User: What is the target, and where does the binder sit?

Model: The target is RelE, an mRNA-cleaving toxin from Pseudomonadota. The binder, a nanobody, is modelled against a largely helical patch near RelE's N-terminus. All structures and outcomes here are computed, and none has been checked by experiment.

User: Here are the sequences, numbered sequentially rather than by an antibody scheme.

Target: MTIYSLDIPEVVRDELYALDYSVAERFVKKLRKILHNPHVPKNKLRGLPNCYKIKLRDDGIRGVYQVHDQEITVLLIAVCKRDKSAVYETAKDRL

Starting nanobody: QVQLVESGGGLVQAGGSLRLSCAASGIDFGNYFAGWYRQAPGKERELVAGISGIKGSQYYADSVKGRFTISRDNAKNTVYLQMNSLKPEDTAVYYCAALVVDKGAEQYWGQGTQVTVSS

A model of the two together, with the target as the first chain:
């Protein structure tokens, strides 16, 4: 059984460290569960290749990740505490 | 190699105080999330206090607000938990933790220190 590796670019690390520890910990825990099966059809984003949304509804946190099957890697593209459309525009700019 | 070493646990009567310490090597607490979790028998491990990154924003669980204080001494690379007005329900193993979101988002744990609060 293959668990995907997680890659977090420097700009996204800065976004995560801007969160409170409790929020960041919940986000990372959810993301680590995703690494076991990162293709989640209901969360797939149109117009961004192999990209999926991840959210913490109660905390107002949204993220975008990209699945790289050849490298068995999940690349975290953006994390935002704000409006849904902001995180998707940020992800577009980084891809 | 990351190592977190807790100290300061023990037996204390209700209403008393303890100060837990966590010394780190292999990472710099001033740059990462650092915090304290606790786990009572039969319960899930819960984050009770945390300190974030360079800005040092603090988090407290509702059950410990006003009684526990987290602090960080970057010169000693050490995180503290001052625990005042202790209650029997604070009895648990307390774990120091660091969340390093650099490449892979790893969480590191200490070995744990027992805190027992008697009535």
């Amino acid at each position: 059984m293959t668990i995907y590796s997680l890659d977090i670019p420097e700009v996204v690390r800065d976004e995560l460290y801007a969160l409170d520890y409790s929020v960041a910990e919940r986000f990372v825990k959810k993301l680590r569960k995703i690494l076991h099966n990162p293709h989640v059809p209901k969360n797939k984003l149109r117009g961004l290749p192999n990209c999926y949304k991840i959210k913490l509804r109660d905390d107002g946190i949204r993220g975008v990740y990209q699945v790289h099957d050849q490298e068995i890697t999940v690349l975290l593209i953006a994390v935002c505490k704000r409006d849904k459309s902001a995180v998707y525009e940020t992800a577009k700019d980084r891809l | 190699q990351v190592q977190l070493v807790e100290s300061g646990g023990g037996l204390v009567q209700a209403g008393g105080s303890l100060r837990l310490s966590c010394a780190a090597s292999g990472i710099d607490f001033g740059n990462y999330f650092a915090g304290w979790y606790r786990q009572a028998p039969g319960k899930e491990r819960e984050l009770v206090a945390g300190i974030s990154g360079i800005k040092g924003s603090q988090y407290y669980a509702d059950s410990v607000k006003g009684r526990f204080t987290i602090s960080r001494d970057n010169a000693k690379n050490t995180v503290y938990l001052q625990m005042n007005s202790l209650k029997p329900e604070d009895t648990a193993v307390y774990y120091c933790a660091a969340l390093v979101v650099d490449k892979g988002a790893e969480q590191y744990w200490g070995q744990g220190t027992q805190v027992t609060v008697s009535s």

The nanobody is our template until a variant improves on it. What do Gly50→Ser and Ala105→Ser do together?

Model: The calculation strongly disfavors them. In CDR2, Gly50 grazes target Tyr21. In CDR3, Ala105 rests on target Val28, and its backbone hydrogen-bonds to target Arg32. The variant has no reliable pose. Either hydroxyl could suit these surroundings poorly, but the effects can't be separated.

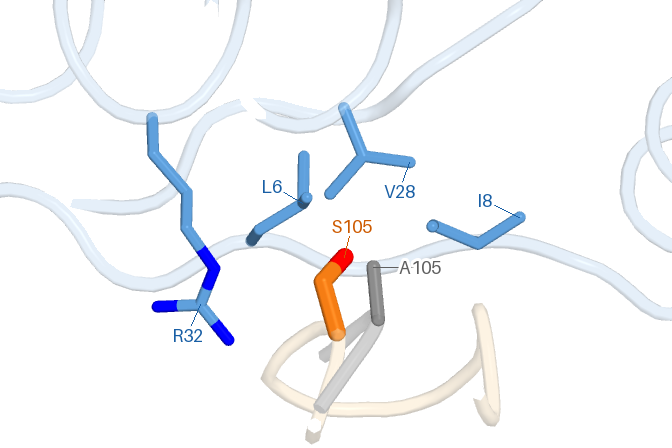
Ala105→Ser near target Val28 and Arg32, with the old side chain gray, the new one orange and target residues blue. Here and below, any dashes link polar atoms that lie close in one sampled model; the description keeps to bonds found in a majority of the models.

User: What about Phe33→Asn in CDR1?

Model: It is strongly disfavored. Phe33 lies against RelE's Leu16, Tyr17, Tyr21 and Ala24, whereas the variant finds no dependable placement. A small polar amide probably cannot cover that hydrophobic surface.

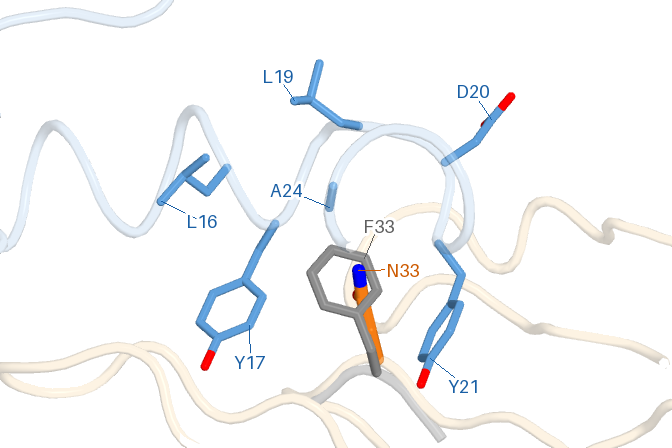
Phe33→Asn with target Leu16, Tyr17, Tyr21 and Ala24.

User: And Ala98→Gly in CDR3?

Model: The calculation disfavors it. Ala98 only brushes target Tyr21, and glycine keeps no consistent contact. So small a loss explains little, though glycine may also loosen the loop's base.

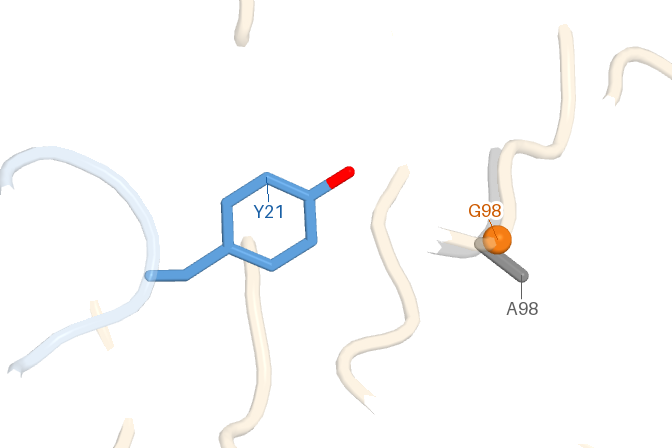
Ala98→Gly beside target Tyr21.

User: How does Tyr59→Phe in CDR2 fare?

Model: The calculation is essentially indifferent, so the template stays. Both rings sit against target Ser22, suggesting the hydroxyl is dispensable.

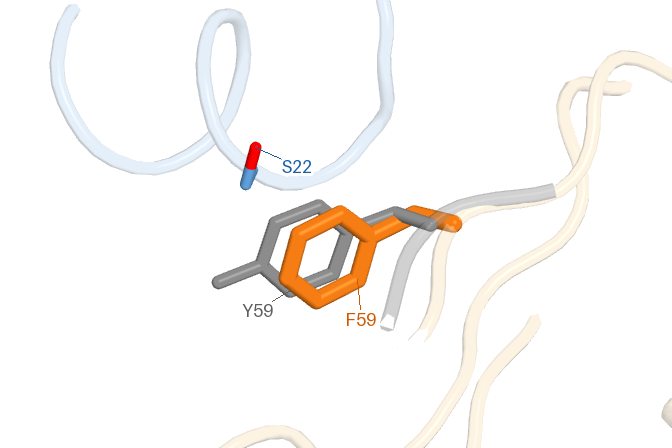
Tyr59→Phe beside target Ser22.

User: What happens with Phe33→Met?

Model: This variant is disfavored. Methionine keeps RelE's Tyr17, Tyr21 and Ala24 but loses Leu16. Binder Tyr37 gains packing on target Tyr21, and binder Asp102 a salt bridge to target Arg13, without compensating. A flexible hydrophobic chain seems only a partial substitute for the ring.

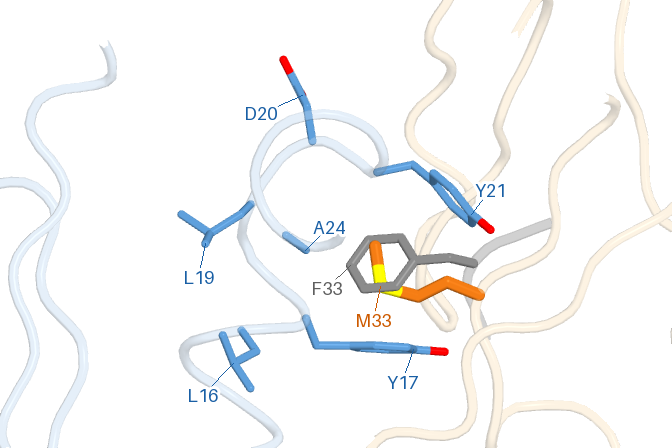
Phe33→Met with target Leu16, Tyr17, Tyr21 and Ala24.

User: And Leu99→Met with Lys103→Leu, both in CDR3?

Model: The pair is disfavored. Leu99 nestles among RelE's Tyr21, Ala24, Glu25 and Val28, while Lys103 skims its Leu6 and Ile8. The variant's placement is uncertain, and either the reshaped side chain or the lost charge could be responsible.

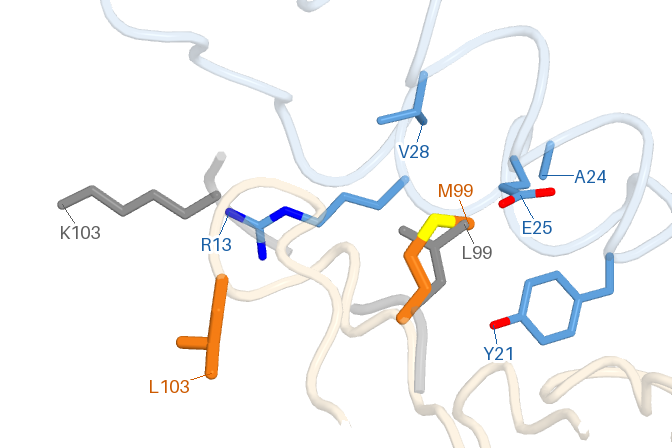
Leu99→Met and Lys103→Leu with target Arg13, Tyr21, Ala24, Glu25 and Val28.

User: What does Val101→Arg in CDR3 do?

Model: The prediction goes heavily against it. Val101 contacts RelE's Arg13, Leu16 and Tyr17, with a backbone hydrogen bond to that tyrosine. Arginine yields no trustworthy pose, plausibly because it brings positive charge to a hydrophobic spot beside target Arg13.

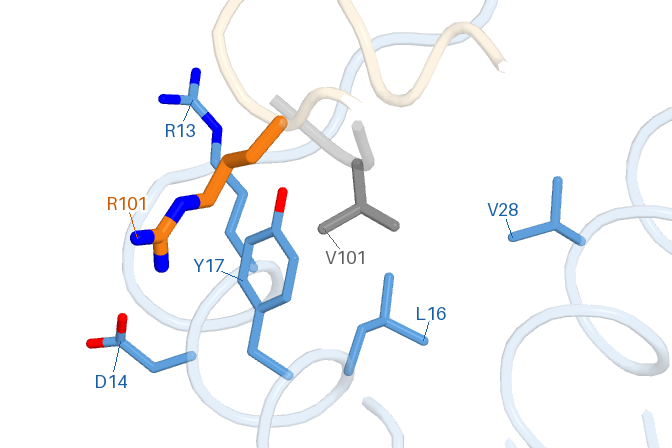
Val101→Arg, laid onto the template's pose, with target Arg13, Leu16 and Tyr17.

User: How about Ala105→Phe?

Model: It is disfavored by the calculation. Alanine's contacts with target Val28 and Arg32 give way to an uncertain pose. The space may fit a methyl group better than a ring.

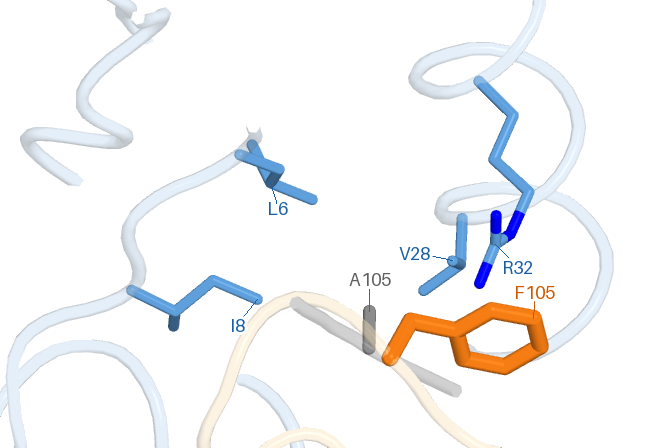
Ala105→Phe near target Leu6, Ile8, Val28 and Arg32.

User: And Val100→Met in CDR3?

Model: It is neither favored nor disfavored, and isn't kept. Both residues merely graze target Tyr17, so this side chain seems peripheral. Binder Lys55 newly touches target Ala18, to little effect.

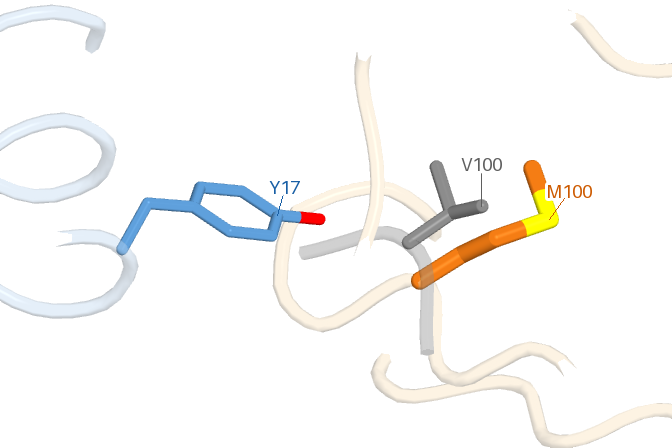
Val100→Met beside target Tyr17.

User: What about Leu99→Val?

Model: The calculation strongly disfavors it. Leucine reaches RelE's Tyr21, Ala24, Glu25 and Val28, but the valine variant has no convincing pose. Hydrophobicity alone appears insufficient, as the shorter, beta-branched side chain probably underfills the space.

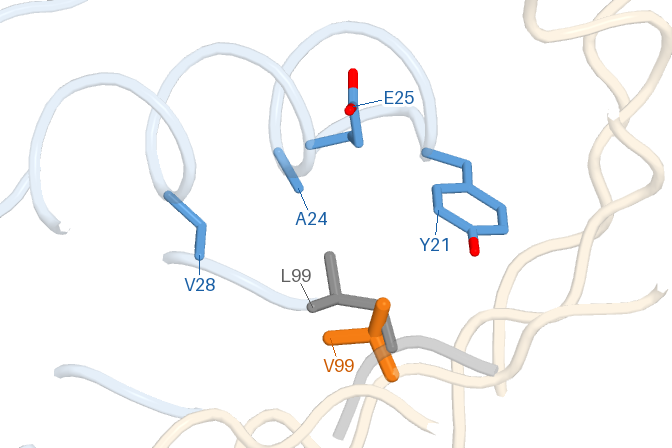
Leu99→Val, laid onto the template's pose, with target Tyr21, Ala24, Glu25 and Val28.

User: How does Gly104→Ser in CDR3 fare?

Model: It is favored and becomes the template. Glycine's backbone hydrogen bond to target Arg32 gives way to light contact with target Leu6 and Leu35. Binder Asn31 gains a backbone hydrogen bond to target Arg13, while binder Tyr37 and Tyr59 pick up target Tyr21 and Asp20, respectively. Binder Phe33, Val101 and Ala105 lose packing on target Leu16, Tyr17 and Val28, in that order. This exchange doesn't clearly explain the gain, though serine may steady the loop.

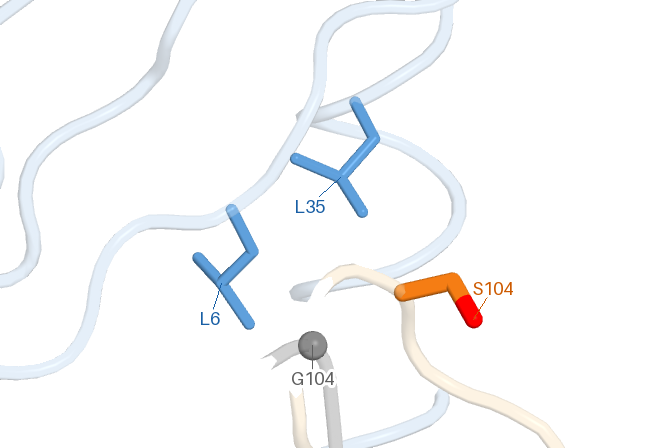
Gly104→Ser near target Leu6 and Leu35.

User: What does Ala97→Val in CDR3 do to that template?

Model: It is strongly disfavored. Either residue just brushes target Tyr21. Binder Gln107 gains a hydrogen bond to target Glu25, and binder Tyr59 loses target Asp20. These shifts hardly explain the drop; valine may crowd the loop's base.

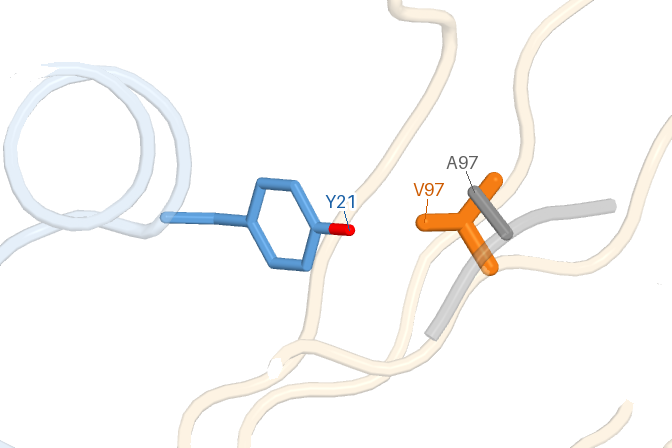
Ala97→Val beside target Tyr21.

User: And Gly35→Val in CDR1?

Model: The calculation disfavors it heavily. Gly35 lies at the edge of target Tyr21, and with valine no reliable pose emerges. Having no side chain here may leave room for the target's ring.

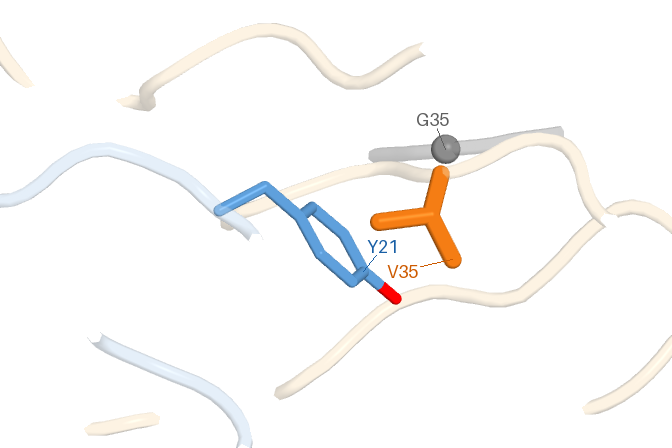
Gly35→Val, laid onto the template's pose, beside target Tyr21.

User: What about Gly53→Ala in CDR2 with Val101→Phe?

Model: The calculation favors the pair, and both join Ser104 in the template. Gly53 has no lasting contact, whereas alanine meets target Tyr17. Val101 in the outgoing template touches RelE's Ile8 and Leu16. Phenylalanine adds packing on its Arg13, Tyr17 and Val28, and keeps the backbone hydrogen bond to Tyr17.

Binder Phe33 also reaches target Leu19, binder Ser52 hydrogen-bonds to target Tyr21's backbone, and binder Lys103 pairs backbone to backbone with target Ile8. The contacts that binder Asn31, Tyr37 and Tyr59 gained with Ser104 disappear. The larger ring plausibly fills a hydrophobic hollow, but neither mutation can be credited alone.

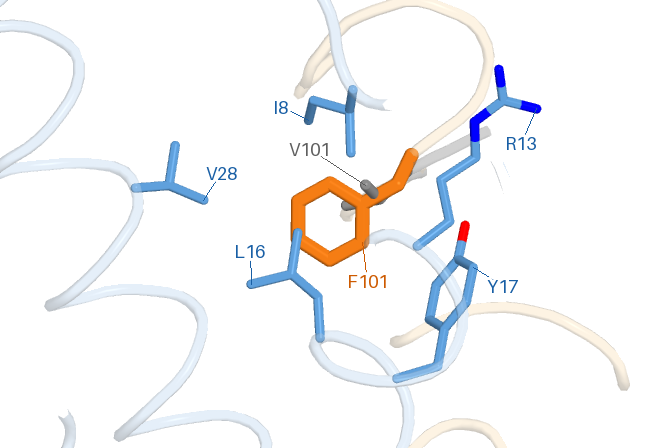
Val101→Phe, with the old binder laid onto the new pose, among target Ile8, Arg13, Leu16, Tyr17 and Val28.

User: How do Asn31→Arg in CDR1 and Glu106→Asn in CDR3 fare?

Model: Together they are strongly disfavored. Before and after, binder position 31 only skims target Tyr17, and position 106 target Arg32. Binder Ser52 loses its hydrogen bond, Phe101 leaves target Arg13, and Leu99 trades target Tyr21 for Val28, while binder Tyr37 engages Tyr21. Both mutations make the binder more positive, which may sit poorly near RelE's arginines.

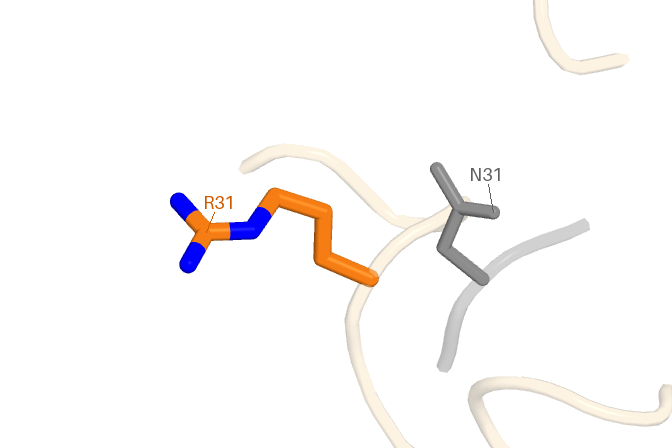
Asn31→Arg, with no target residue close enough to be drawn.

User: And Lys103→Thr with Glu106→Asn?

Model: This pair is strongly disfavored too. Position 103's backbone pairing moves from target Ile8 to Leu6, and binder Ser104 loses the hydrogen bond it makes to Leu6's backbone in the template. Binder Phe101 swaps packing on target Arg13 for a backbone hydrogen bond, and binder Tyr37 engages target Tyr21. Position 106 still grazes target Arg32. The loop appears to slip along RelE's strand, though either mutation could be the cause.

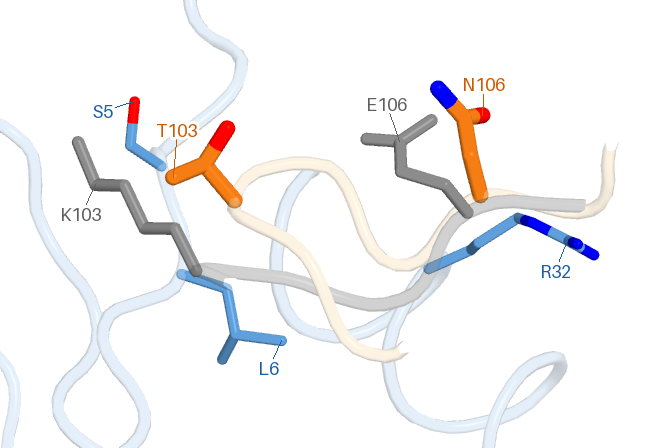
Lys103→Thr and Glu106→Asn, with the old binder laid onto the new pose, near target Ser5, Leu6 and Arg32.

User: What about Asn31→Arg with Phe33→Asn?

Model: The calculation strongly disfavors them. Position 31 stays marginal to target Tyr17. Asn33 keeps RelE's Tyr17 and Tyr21 but gives up Leu16, Leu19 and Ala24. Binder Ser52's hydrogen bond goes, while binder Tyr37 gains target Tyr21 and Phe101 gains target Ala24. Losing the ring is a likely cause, given Phe33→Asn alone, but arginine's share is unknown.

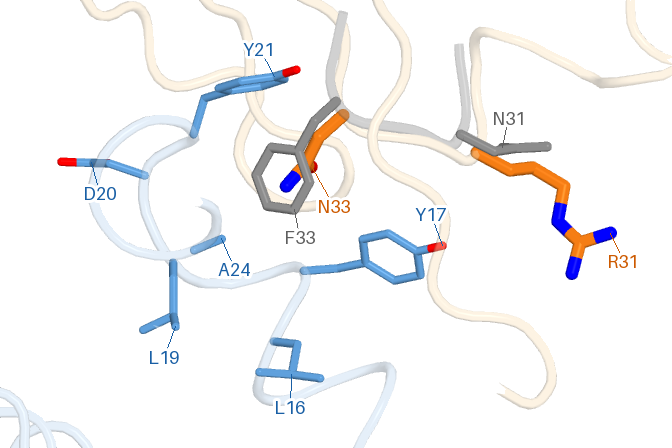
Asn31→Arg and Phe33→Asn with target Leu16, Tyr17, Leu19, Tyr21 and Ala24.

User: Which design is best overall?

Model: The template carrying Gly53→Ala, Val101→Phe and Gly104→Ser. It is strongly favored over the start, although its predicted interface is only moderately confident.

Final nanobody: QVQLVESGGGLVQAGGSLRLSCAASGIDFGNYFAGWYRQAPGKERELVAGISAIKGSQYYADSVKGRFTISRDNAKNTVYLQMNSLKPEDTAVYYCAALVFDKSAEQYWGQGTQVTVSS

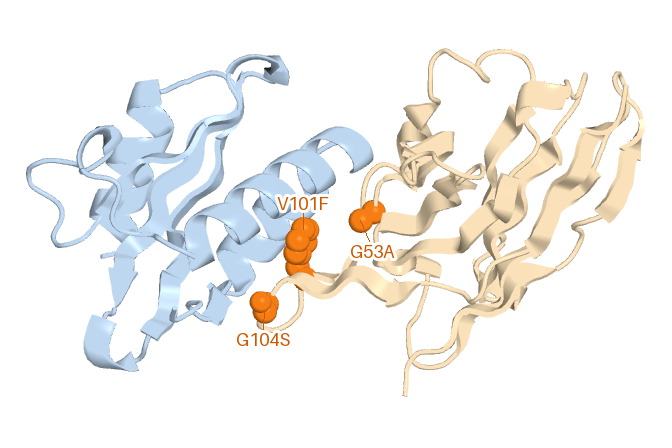
The final complex, with RelE pale blue, the nanobody pale orange and the mutated side chains as orange spheres.

User: So what does this target want from a binder?

Model: The predictions favor well-fitted hydrophobic cover over RelE's Leu16, Tyr17, Tyr21, Ala24 and Val28. On the binder, that means an aromatic ring at 33, leucine at 99, and phenylalanine at 101, favored together with alanine at 53. Around this core, the preferred design has serine at 104 and hydrogen bonds from binder Lys103 and Ser104 to the backbone of target Ile8 and Leu6, and from Ala105's backbone to target Arg32. Binder position 59 tolerates phenylalanine, and 100 methionine.

The predictions argue against asparagine or methionine at 33, valine at 99, arginine at 101, glycine at 98, and extra bulk at 35, 97 or 105. Replacing Asn31, Gly50, Lys103 or Glu106 is disfavored only in pairs, so their individual roles remain open.